The target is a bacterial DUF2442 domain-containing protein.

Target sequence: MEFLPSVIRAEYRGGYRLHLTFNDNSQGTVDFARWFNGPIFEPLKDQGYFRRFFLEGGTVSWPNGADIAPETLYEHATSGQPA

Starting antibody Fv, numbered sequentially along each chain: VH: QVQLQQSGPGLVKPSGTLSLTCAVSGASISSGHIWSWVRQSPGRGLEWIGGILHTGKTFYSPSLKSRVTMSVDQPKNQFSLHLTSVTAADTAVYYCARLDYNSAYWGQGTLVTVSS VL: DIQLTQSPSSLSVSVGDRVTITCRASQAVGKFLAWYQQKPGKAPKLLLYAASNLQSGVPSRFSGSGSGTDFTLTISSLQPEDFATYYCQHIDPPPFFGGGTKVEIK

In silico complex, binder last:
Amino acid sequence: MEFLPSVIRAEYRGGYRLHLTFNDNSQGTVDFARWFNGPIFEPLKDQGYFRRFFLEGGTVSWPNGADIAPETLYEHATSGQPA
Amino acid sequence: QVQLQQSGPGLVKPSGTLSLTCAVSGASISSGHIWSWVRQSPGRGLEWIGGILHTGKTFYSPSLKSRVTMSVDQPKNQFSLHLTSVTAADTAVYYCARLDYNSAYWGQGTLVTVSS
Amino acid sequence: DIQLTQSPSSLSVSVGDRVTITCRASQAVGKFLAWYQQKPGKAPKLLLYAASNLQSGVPSRFSGSGSGTDFTLTISSLQPEDFATYYCQHIDPPPFFGGGTKVEIK
Repeated sequence: MEFLPSVIRAEYRGGYRLHLTFNDNSQGTVDFARWFNGPIFEPLKDQGYFRRFFLEGGTVSWPNGADIAPETLYEHATSGQPA
Repeated sequence: QVQLQQSGPGLVKPSGTLSLTCAVSGASISSGHIWSWVRQSPGRGLEWIGGILHTGKTFYSPSLKSRVTMSVDQPKNQFSLHLTSVTAADTAVYYCARLDYNSAYWGQGTLVTVSS
Repeated sequence: DIQLTQSPSSLSVSVGDRVTITCRASQAVGKFLAWYQQKPGKAPKLLLYAASNLQSGVPSRFSGSGSGTDFTLTISSLQPEDFATYYCQHIDPPPFFGGGTKVEIK
């Protein structure tokens, strides 16, 4: 069975950065601003709205339904230093 | 240009199921939008019924959620509304809509009458 | 859930009048409030988004202000085509509409 990453913890680290912990206990800080393209992500450019994140379906989600695929978050969180 | 075309019956018997479909042209339903249904009873205001993402994730109005289901058909570029156990109070003009942060697209509206 | 309360529910006004409509949110929505215009038998039309940004093709006599919980739509000099019902809406699911404000000829 292939590994399916799932976010089990997310902590706000200022700006648009969250520190993520995955189901394999790996961790990393990810800057979400790189994905703010398209209408569903426009509200996230307001940091107050961004901070209303929560965990749902093994990933980070926002009240309007915006989310990022957990595999994408895993790749960025575990690839070493954020760019 | 984005166009929303509604289809479905305009007359539904009491206790029956109201079913409407919205065909989307000029855009793909598979992008990051909430695809909504909104209704308006005669002489009343706009009531948001629910919304669906292309992933199948749904948001329903709390007052209707026990009777509402929505679905997306990505191959057909369509989304649908089902409202069960209808009464005369469900008589309204029903609109499908794409309600974005900075734009809105509406279907033509369908008057649905609940009557025997 | 965030409720929107519009006032007044109706206005009787004349062409050329300055019209002011308010929308109050039960919780802060930042700037994320939209205004729609609806004429009888037609779908609503988006006028403003994010409280104050005019949609393309909307005349400059329409303006919006507010942030947080209190928002205002203003028509600086009412034209005959502006007799309609106006609704506010916020963006968070469930994105409820306000109750509407009917602007009628005096």

Every structure and binding outcome here is a computed prediction, not a measurement.

## Design 1: VH 57 and VL 92

VH Lys57 forms a salt bridge with target Glu56, while VL Asp92 bridges to target Arg52 and hydrogen-bonds to Tyr49. Is binding impaired by changing Lys57 to Tyr and Asp92 to Ile?

Yes, predicted binding suffers, and the starting design remains the running best. The model cannot place the variant reliably, perhaps because both charge pairs are gone.

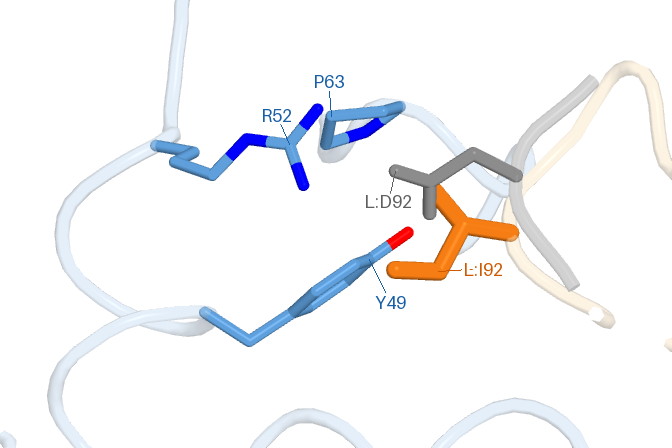
VL Asp92 to Ile, overlaid on the earlier pose, with the old side chain gray, the new one orange and target Tyr49, Arg52 and Pro63 blue. In every panel, a dashed line is a polar contact in that particular model; the description keeps to bonds found in a majority of the models.

## Design 2: VH 59 and VL 32

VH Phe59 rests on target Gly65, and VL Phe32 on target Pro43 and Asp46. Is changing both to Trp an upgrade or a downgrade?

Neither; the prediction is a sideways move, and the pair is dropped. The larger rings keep those contacts and VL Trp32 reaches target Tyr49, so there seems to be room for bulk but little reward.

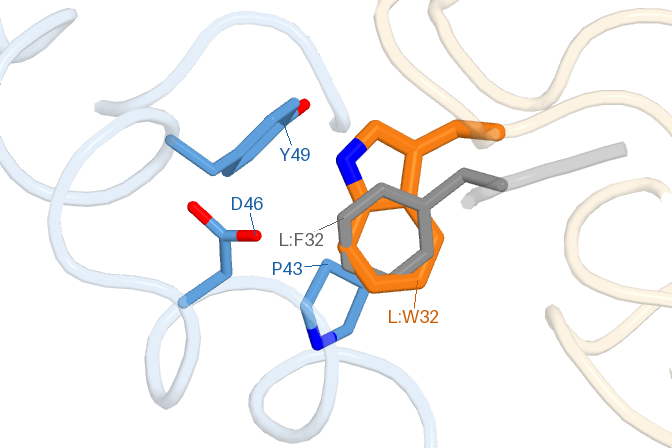
VL Phe32 to Trp, with target Pro43, Asp46 and Tyr49.

## Design 3: VH 32 and 53

VH Gly32 grazes target Ile40, and VH Leu53 lies against target Gly65. What's the likely effect of Gly32 to Leu with Leu53 to Lys?

Likely a gain in binding, making this the running best. Leu32 packs against target Ile40 and Phe41. Lys53 hydrogen-bonds to the target's Gly65 backbone and pairs with Asp67, plausibly suiting this acidic loop, though either replacement could be responsible.

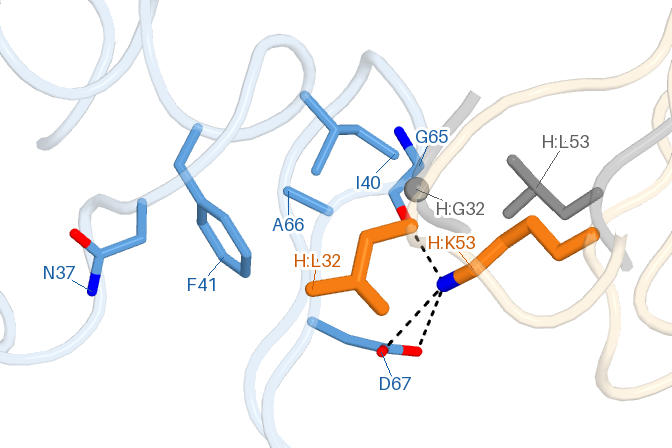
VH Gly32 to Leu and Leu53 to Lys, with target Ile40, Phe41, Gly65 and Asp67.

## Design 4: VH 32

VH Leu32 now touches target Ile40 and Phe41. Does Leu32 to Asn make the association less stable?

No, it is predicted to become more stable, and Asn32 joins the running best. It packs against Ile40 alone, so added contact cannot explain the gain. A polar side chain may suit this site better.

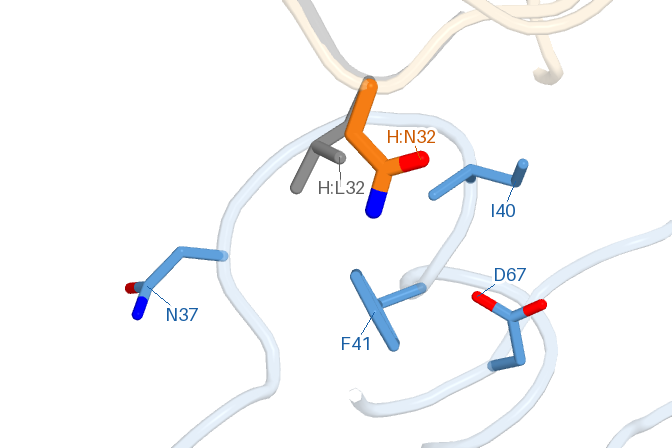
VH Leu32 to Asn, with target Ile40 and Phe41.

## Design 5: VH 32

VH Asn32 sits against target Ile40. Is binding impaired by Asn32 to Ile?

Yes, predicted binding drops sharply, so Asn stays. Ile32 touches both Ile40 and Phe41, but VH Phe59 loses target Gly65. A branched hydrophobic side chain may nudge the binder out of position.

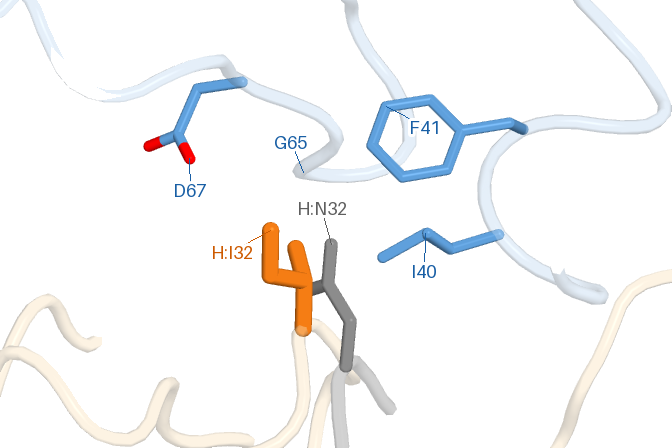
VH Asn32 to Ile, with target Ile40, Phe41 and Gly65.

## Design 6: VL 95

VL Pro95, in the third light-chain binding loop, has no lasting target contact. Is Pro95 to Arg an upgrade or a downgrade?

A large predicted downgrade, so Pro stays. No reliable binding pose emerges. Proline restricts the backbone and may hold the loop in shape for its contacting neighbors.

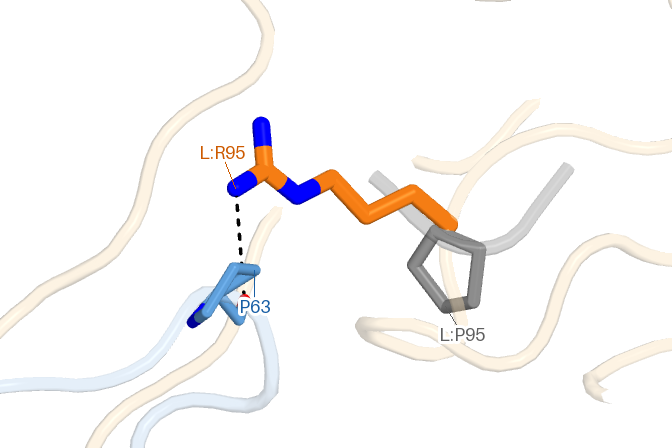
VL Pro95 to Arg, with target Pro63.

## Design 7: VH 57 and VL 32

In the running best, VH Lys57 pairs with target Glu56 and Asp67, and VL Phe32 touches target Pro43, Asp46 and Tyr49. What's the likely effect of Lys57 to Tyr with Phe32 to Trp?

Likely a heavy loss in binding; neither is kept. The pose becomes uncertain. Since design 2 tolerated this Trp, suspicion falls on the lost lysine.

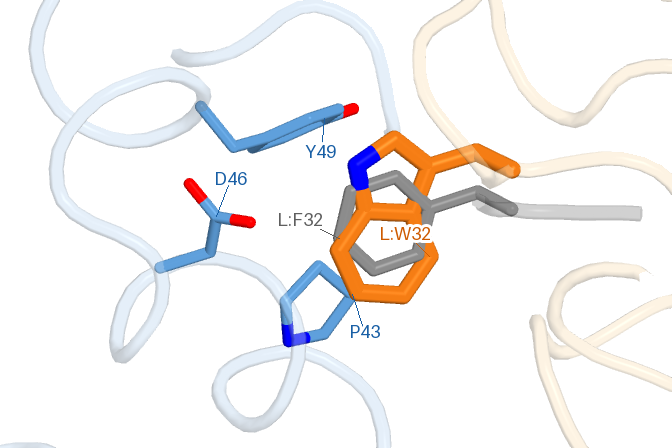
VL Phe32 to Trp, with target Pro43, Asp46 and Tyr49.

## Design 8: VH 34 and VL 95

VH Ile34 brushes target Ile40 and Asn64, while VL Pro95 makes no steady contact. Does Ile34 to Val with Pro95 to Arg make the association less stable?

Yes, far less stable in the prediction, and both are discarded. The model finds no dependable pose. Arg95 did that alone, so we learn little about Val34.

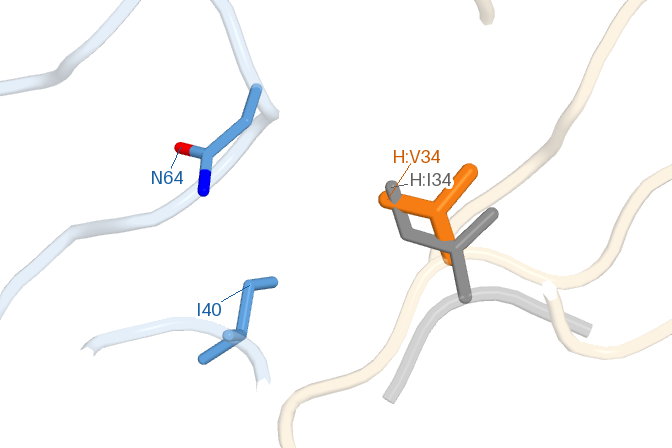
VH Ile34 to Val, with target Ile40 and Asn64.

## Design 9: VH 57 and 101

VH Lys57 bridges target Glu56 and Asp67, and VH Tyr101 covers target Glu42 and Pro43. Is binding impaired by changing both to Arg?

Yes, severely by prediction, leaving the running best unchanged. The variant cannot be placed with confidence. Arg57 keeps the charge but may fit poorly, or the lost Tyr101 ring may matter more.

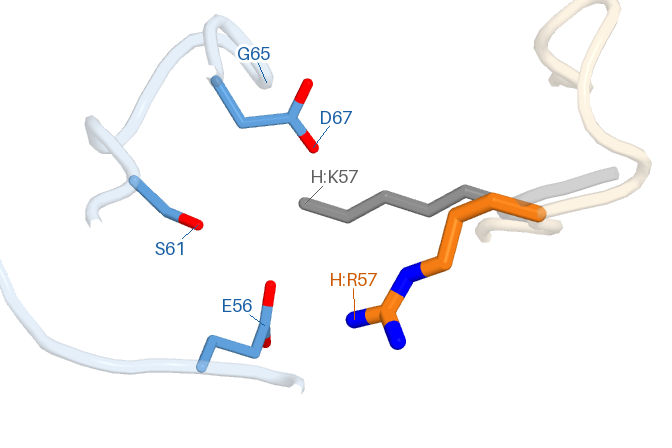
VH Lys57 to Arg, overlaid on the earlier pose, with target Glu56 and Asp67.

## Design 10: VH 33 and VL 93

VH His33 packs against target Pro39, and VL Pro93 against target Asn64. Is His33 to Gln with Pro93 to Leu an upgrade or a downgrade?

A large predicted upgrade, and both enter the running best. Gln33 only skims Pro39, while Leu93 keeps Asn64 and adds a backbone-to-backbone hydrogen bond with target Pro63. VH Asn32 shifts from target Ile40 to Phe41, and VH Phe59 and VL Asp92 each lose some packing. Unlike proline, leucine has a backbone NH to donate, which may explain the gain, though neither replacement is tested alone.

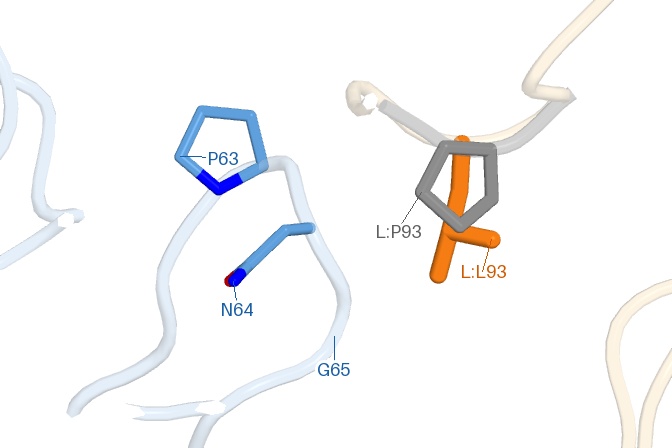
VL Pro93 to Leu, with target Pro63 and Asn64.

## Design 11: VH 32

VH Asn32 now leans on target Phe41. What's the likely effect of Asn32 to Arg?

Likely no real change in binding, so Asn stays. Arg32 keeps Phe41, and VH Gln33 gains packing on target Pro39 and a hydrogen bond to the Ile40 backbone. The site seems to accept a long polar side chain.

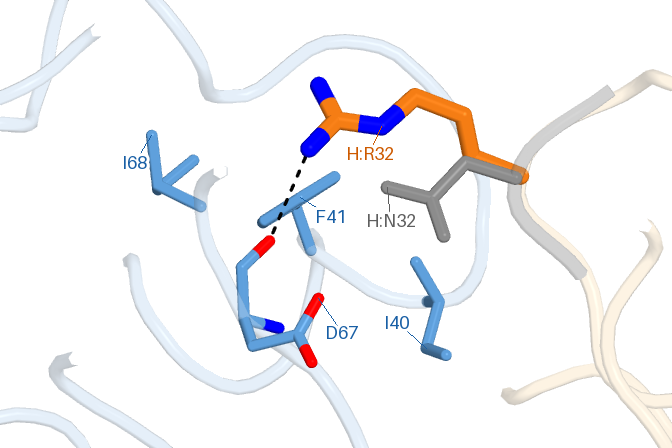
VH Asn32 to Arg, with target Ile40 and Phe41.

## Design 12: VH 101 and VL 93

VH Tyr101 covers target Glu42 and Pro43; VL Leu93 bonds to target Pro63 and touches Asn64. Does Tyr101 to Leu with Leu93 to Asp make the association less stable?

Yes, predicted stability falls, and both are dropped. Leu101 keeps its partners, while Asp93 retains the backbone bond but loses Asn64. That lost packing or the missing ring could be the cost.

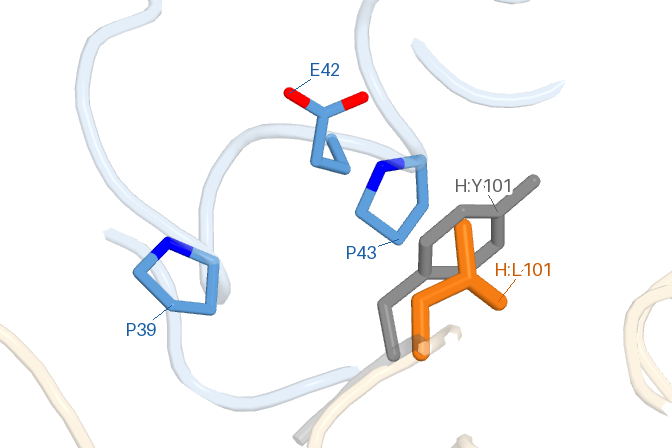
VH Tyr101 to Leu, with target Glu42 and Pro43.

## Design 13: VH 33

VH Gln33 makes only glancing contact with target Pro39. Is binding impaired by Gln33 to Ile?

No, predicted binding is preserved, and the running best stands. Ile33 has no steady target contact, suggesting that Gln33 contributes little directly.

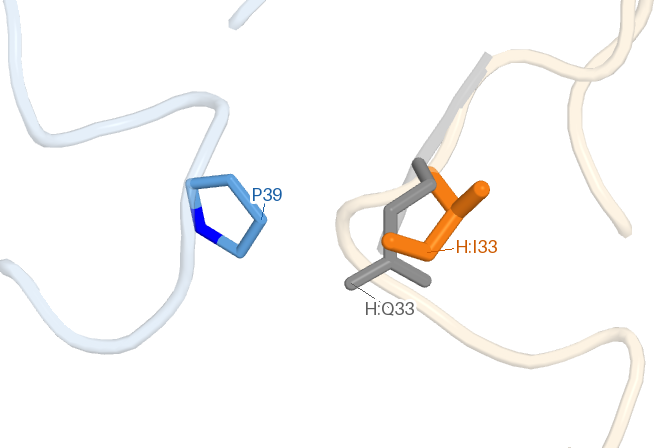
VH Gln33 to Ile, with target Pro39.

## Design 14: VH 31 and 32

VH Ser31 has no regular target partner, and VH Asn32 touches target Phe41. Is Ser31 to Gly with Asn32 to Asp an upgrade or a downgrade?

Neither; predicted binding holds level, and neither is adopted. Gly31 stays clear and Asp32 keeps Phe41. With Arg also tolerated, charge seems unimportant at VH 32.

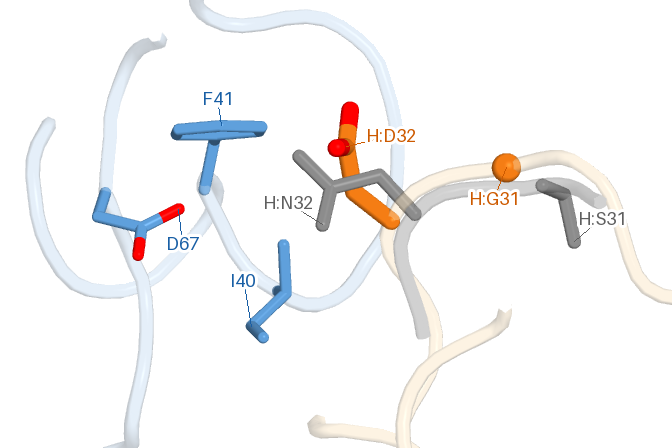
VH Ser31 to Gly and Asn32 to Asp, with target Ile40 and Phe41.

## Design 15: VH 32

VH Asn32 still rests on target Phe41. What's the likely effect of returning Asn32 to Gly?

Likely little change in binding, so Asn remains. Gly32 just grazes target Ile40, and VH Gln33 settles against target Pro39. A side chain here appears dispensable, hinting that Lys53 drove the gain in design 3.

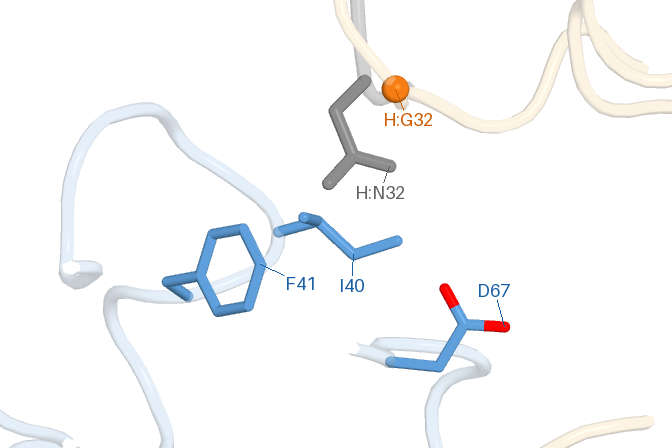
VH Asn32 to Gly, with target Ile40 and Phe41.

## Design 16: VL 91

VL Ile91 packs against target Pro43 and Tyr49. Does Ile91 to Gln make the association less stable?

Yes, the modelled association weakens, and Ile stays. Gln91 merely brushes target Asn64, and VL Phe32 loses target Pro43 and Asp46. New contacts, including a salt bridge from VL Lys31 to Asp46, apparently cannot make up for the lost hydrophobic packing.

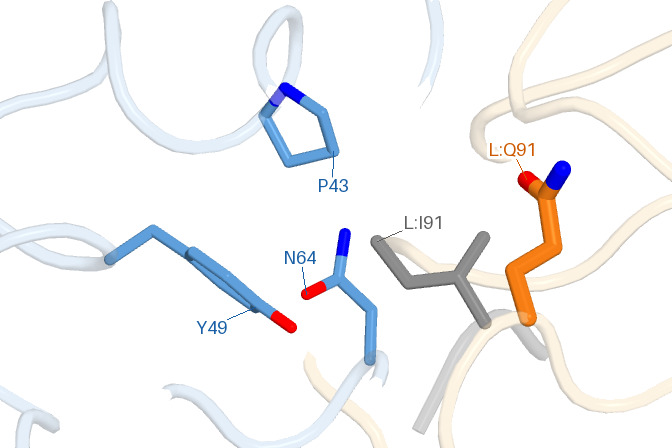
VL Ile91 to Gln, with target Pro43, Tyr49 and Asn64.

## Design 17: VL 91 and 93

VL Ile91 touches target Pro43 and Tyr49, while VL Leu93 engages target Pro63 and Asn64. Is binding impaired by Ile91 to Phe with Leu93 to Trp?

Yes, greatly in the prediction, and both are rejected. Phe91 only skims target Tyr49, Pro63 and Asn64, and Trp93 keeps the backbone bond without the Asn64 packing. One or both rings may be too bulky.

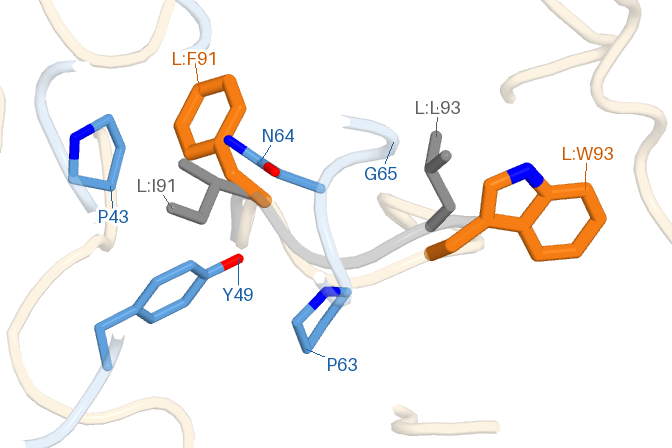
VL Ile91 to Phe and Leu93 to Trp, with target Pro43, Tyr49, Pro63 and Asn64.

## What this target wants

Design 10 is the best overall, predicted to bind far better than the start. It carries VH Gly32 to Asn, His33 to Gln and Leu53 to Lys, plus VL Pro93 to Leu.

Final sequence: VH: QVQLQQSGPGLVKPSGTLSLTCAVSGASISSNQIWSWVRQSPGRGLEWIGGIKHTGKTFYSPSLKSRVTMSVDQPKNQFSLHLTSVTAADTAVYYCARLDYNSAYWGQGTLVTVSS VL: DIQLTQSPSSLSVSVGDRVTITCRASQAVGKFLAWYQQKPGKAPKLLLYAASNLQSGVPSRFSGSGSGTDFTLTISSLQPEDFATYYCQHIDLPPFFGGGTKVEIK

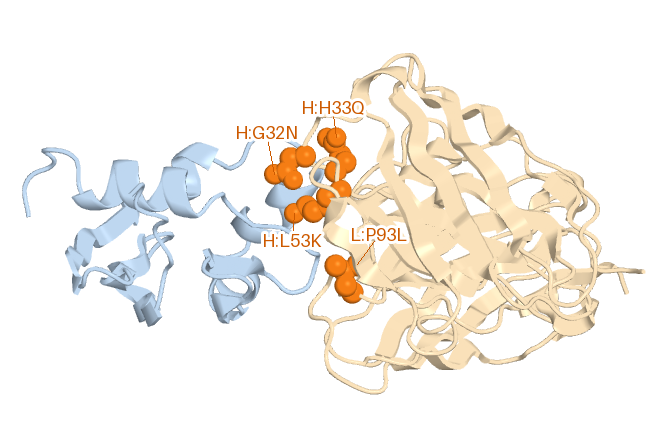
The final complex, with the target pale blue, the binder pale orange and the changed side chains as orange spheres.

The predictions favor lysines at VH 53 and 57 facing target Asp67 and Glu56, and Asp at VL 92 facing target Arg52 and Tyr49. They favor compact hydrophobic packing from VL Ile91 on the target's Pro43 and Tyr49, flanked by the rings of VL Phe32 and VH Tyr101. At VL 93 they favor Leu, which offers both a backbone bond to target Pro63 and packing on Asn64. Of these positions, only VL 91 was varied alone, so the others' roles are less certain.

VH 33 accepts Gln or Ile, and VH 32 accepts polar residues or Gly. The predictions argue against Leu or Ile at VH 32, Gln at VL 91, large rings at VL 91 and 93 together, and trading the possibly loop-shaping VL Pro95 for Arg.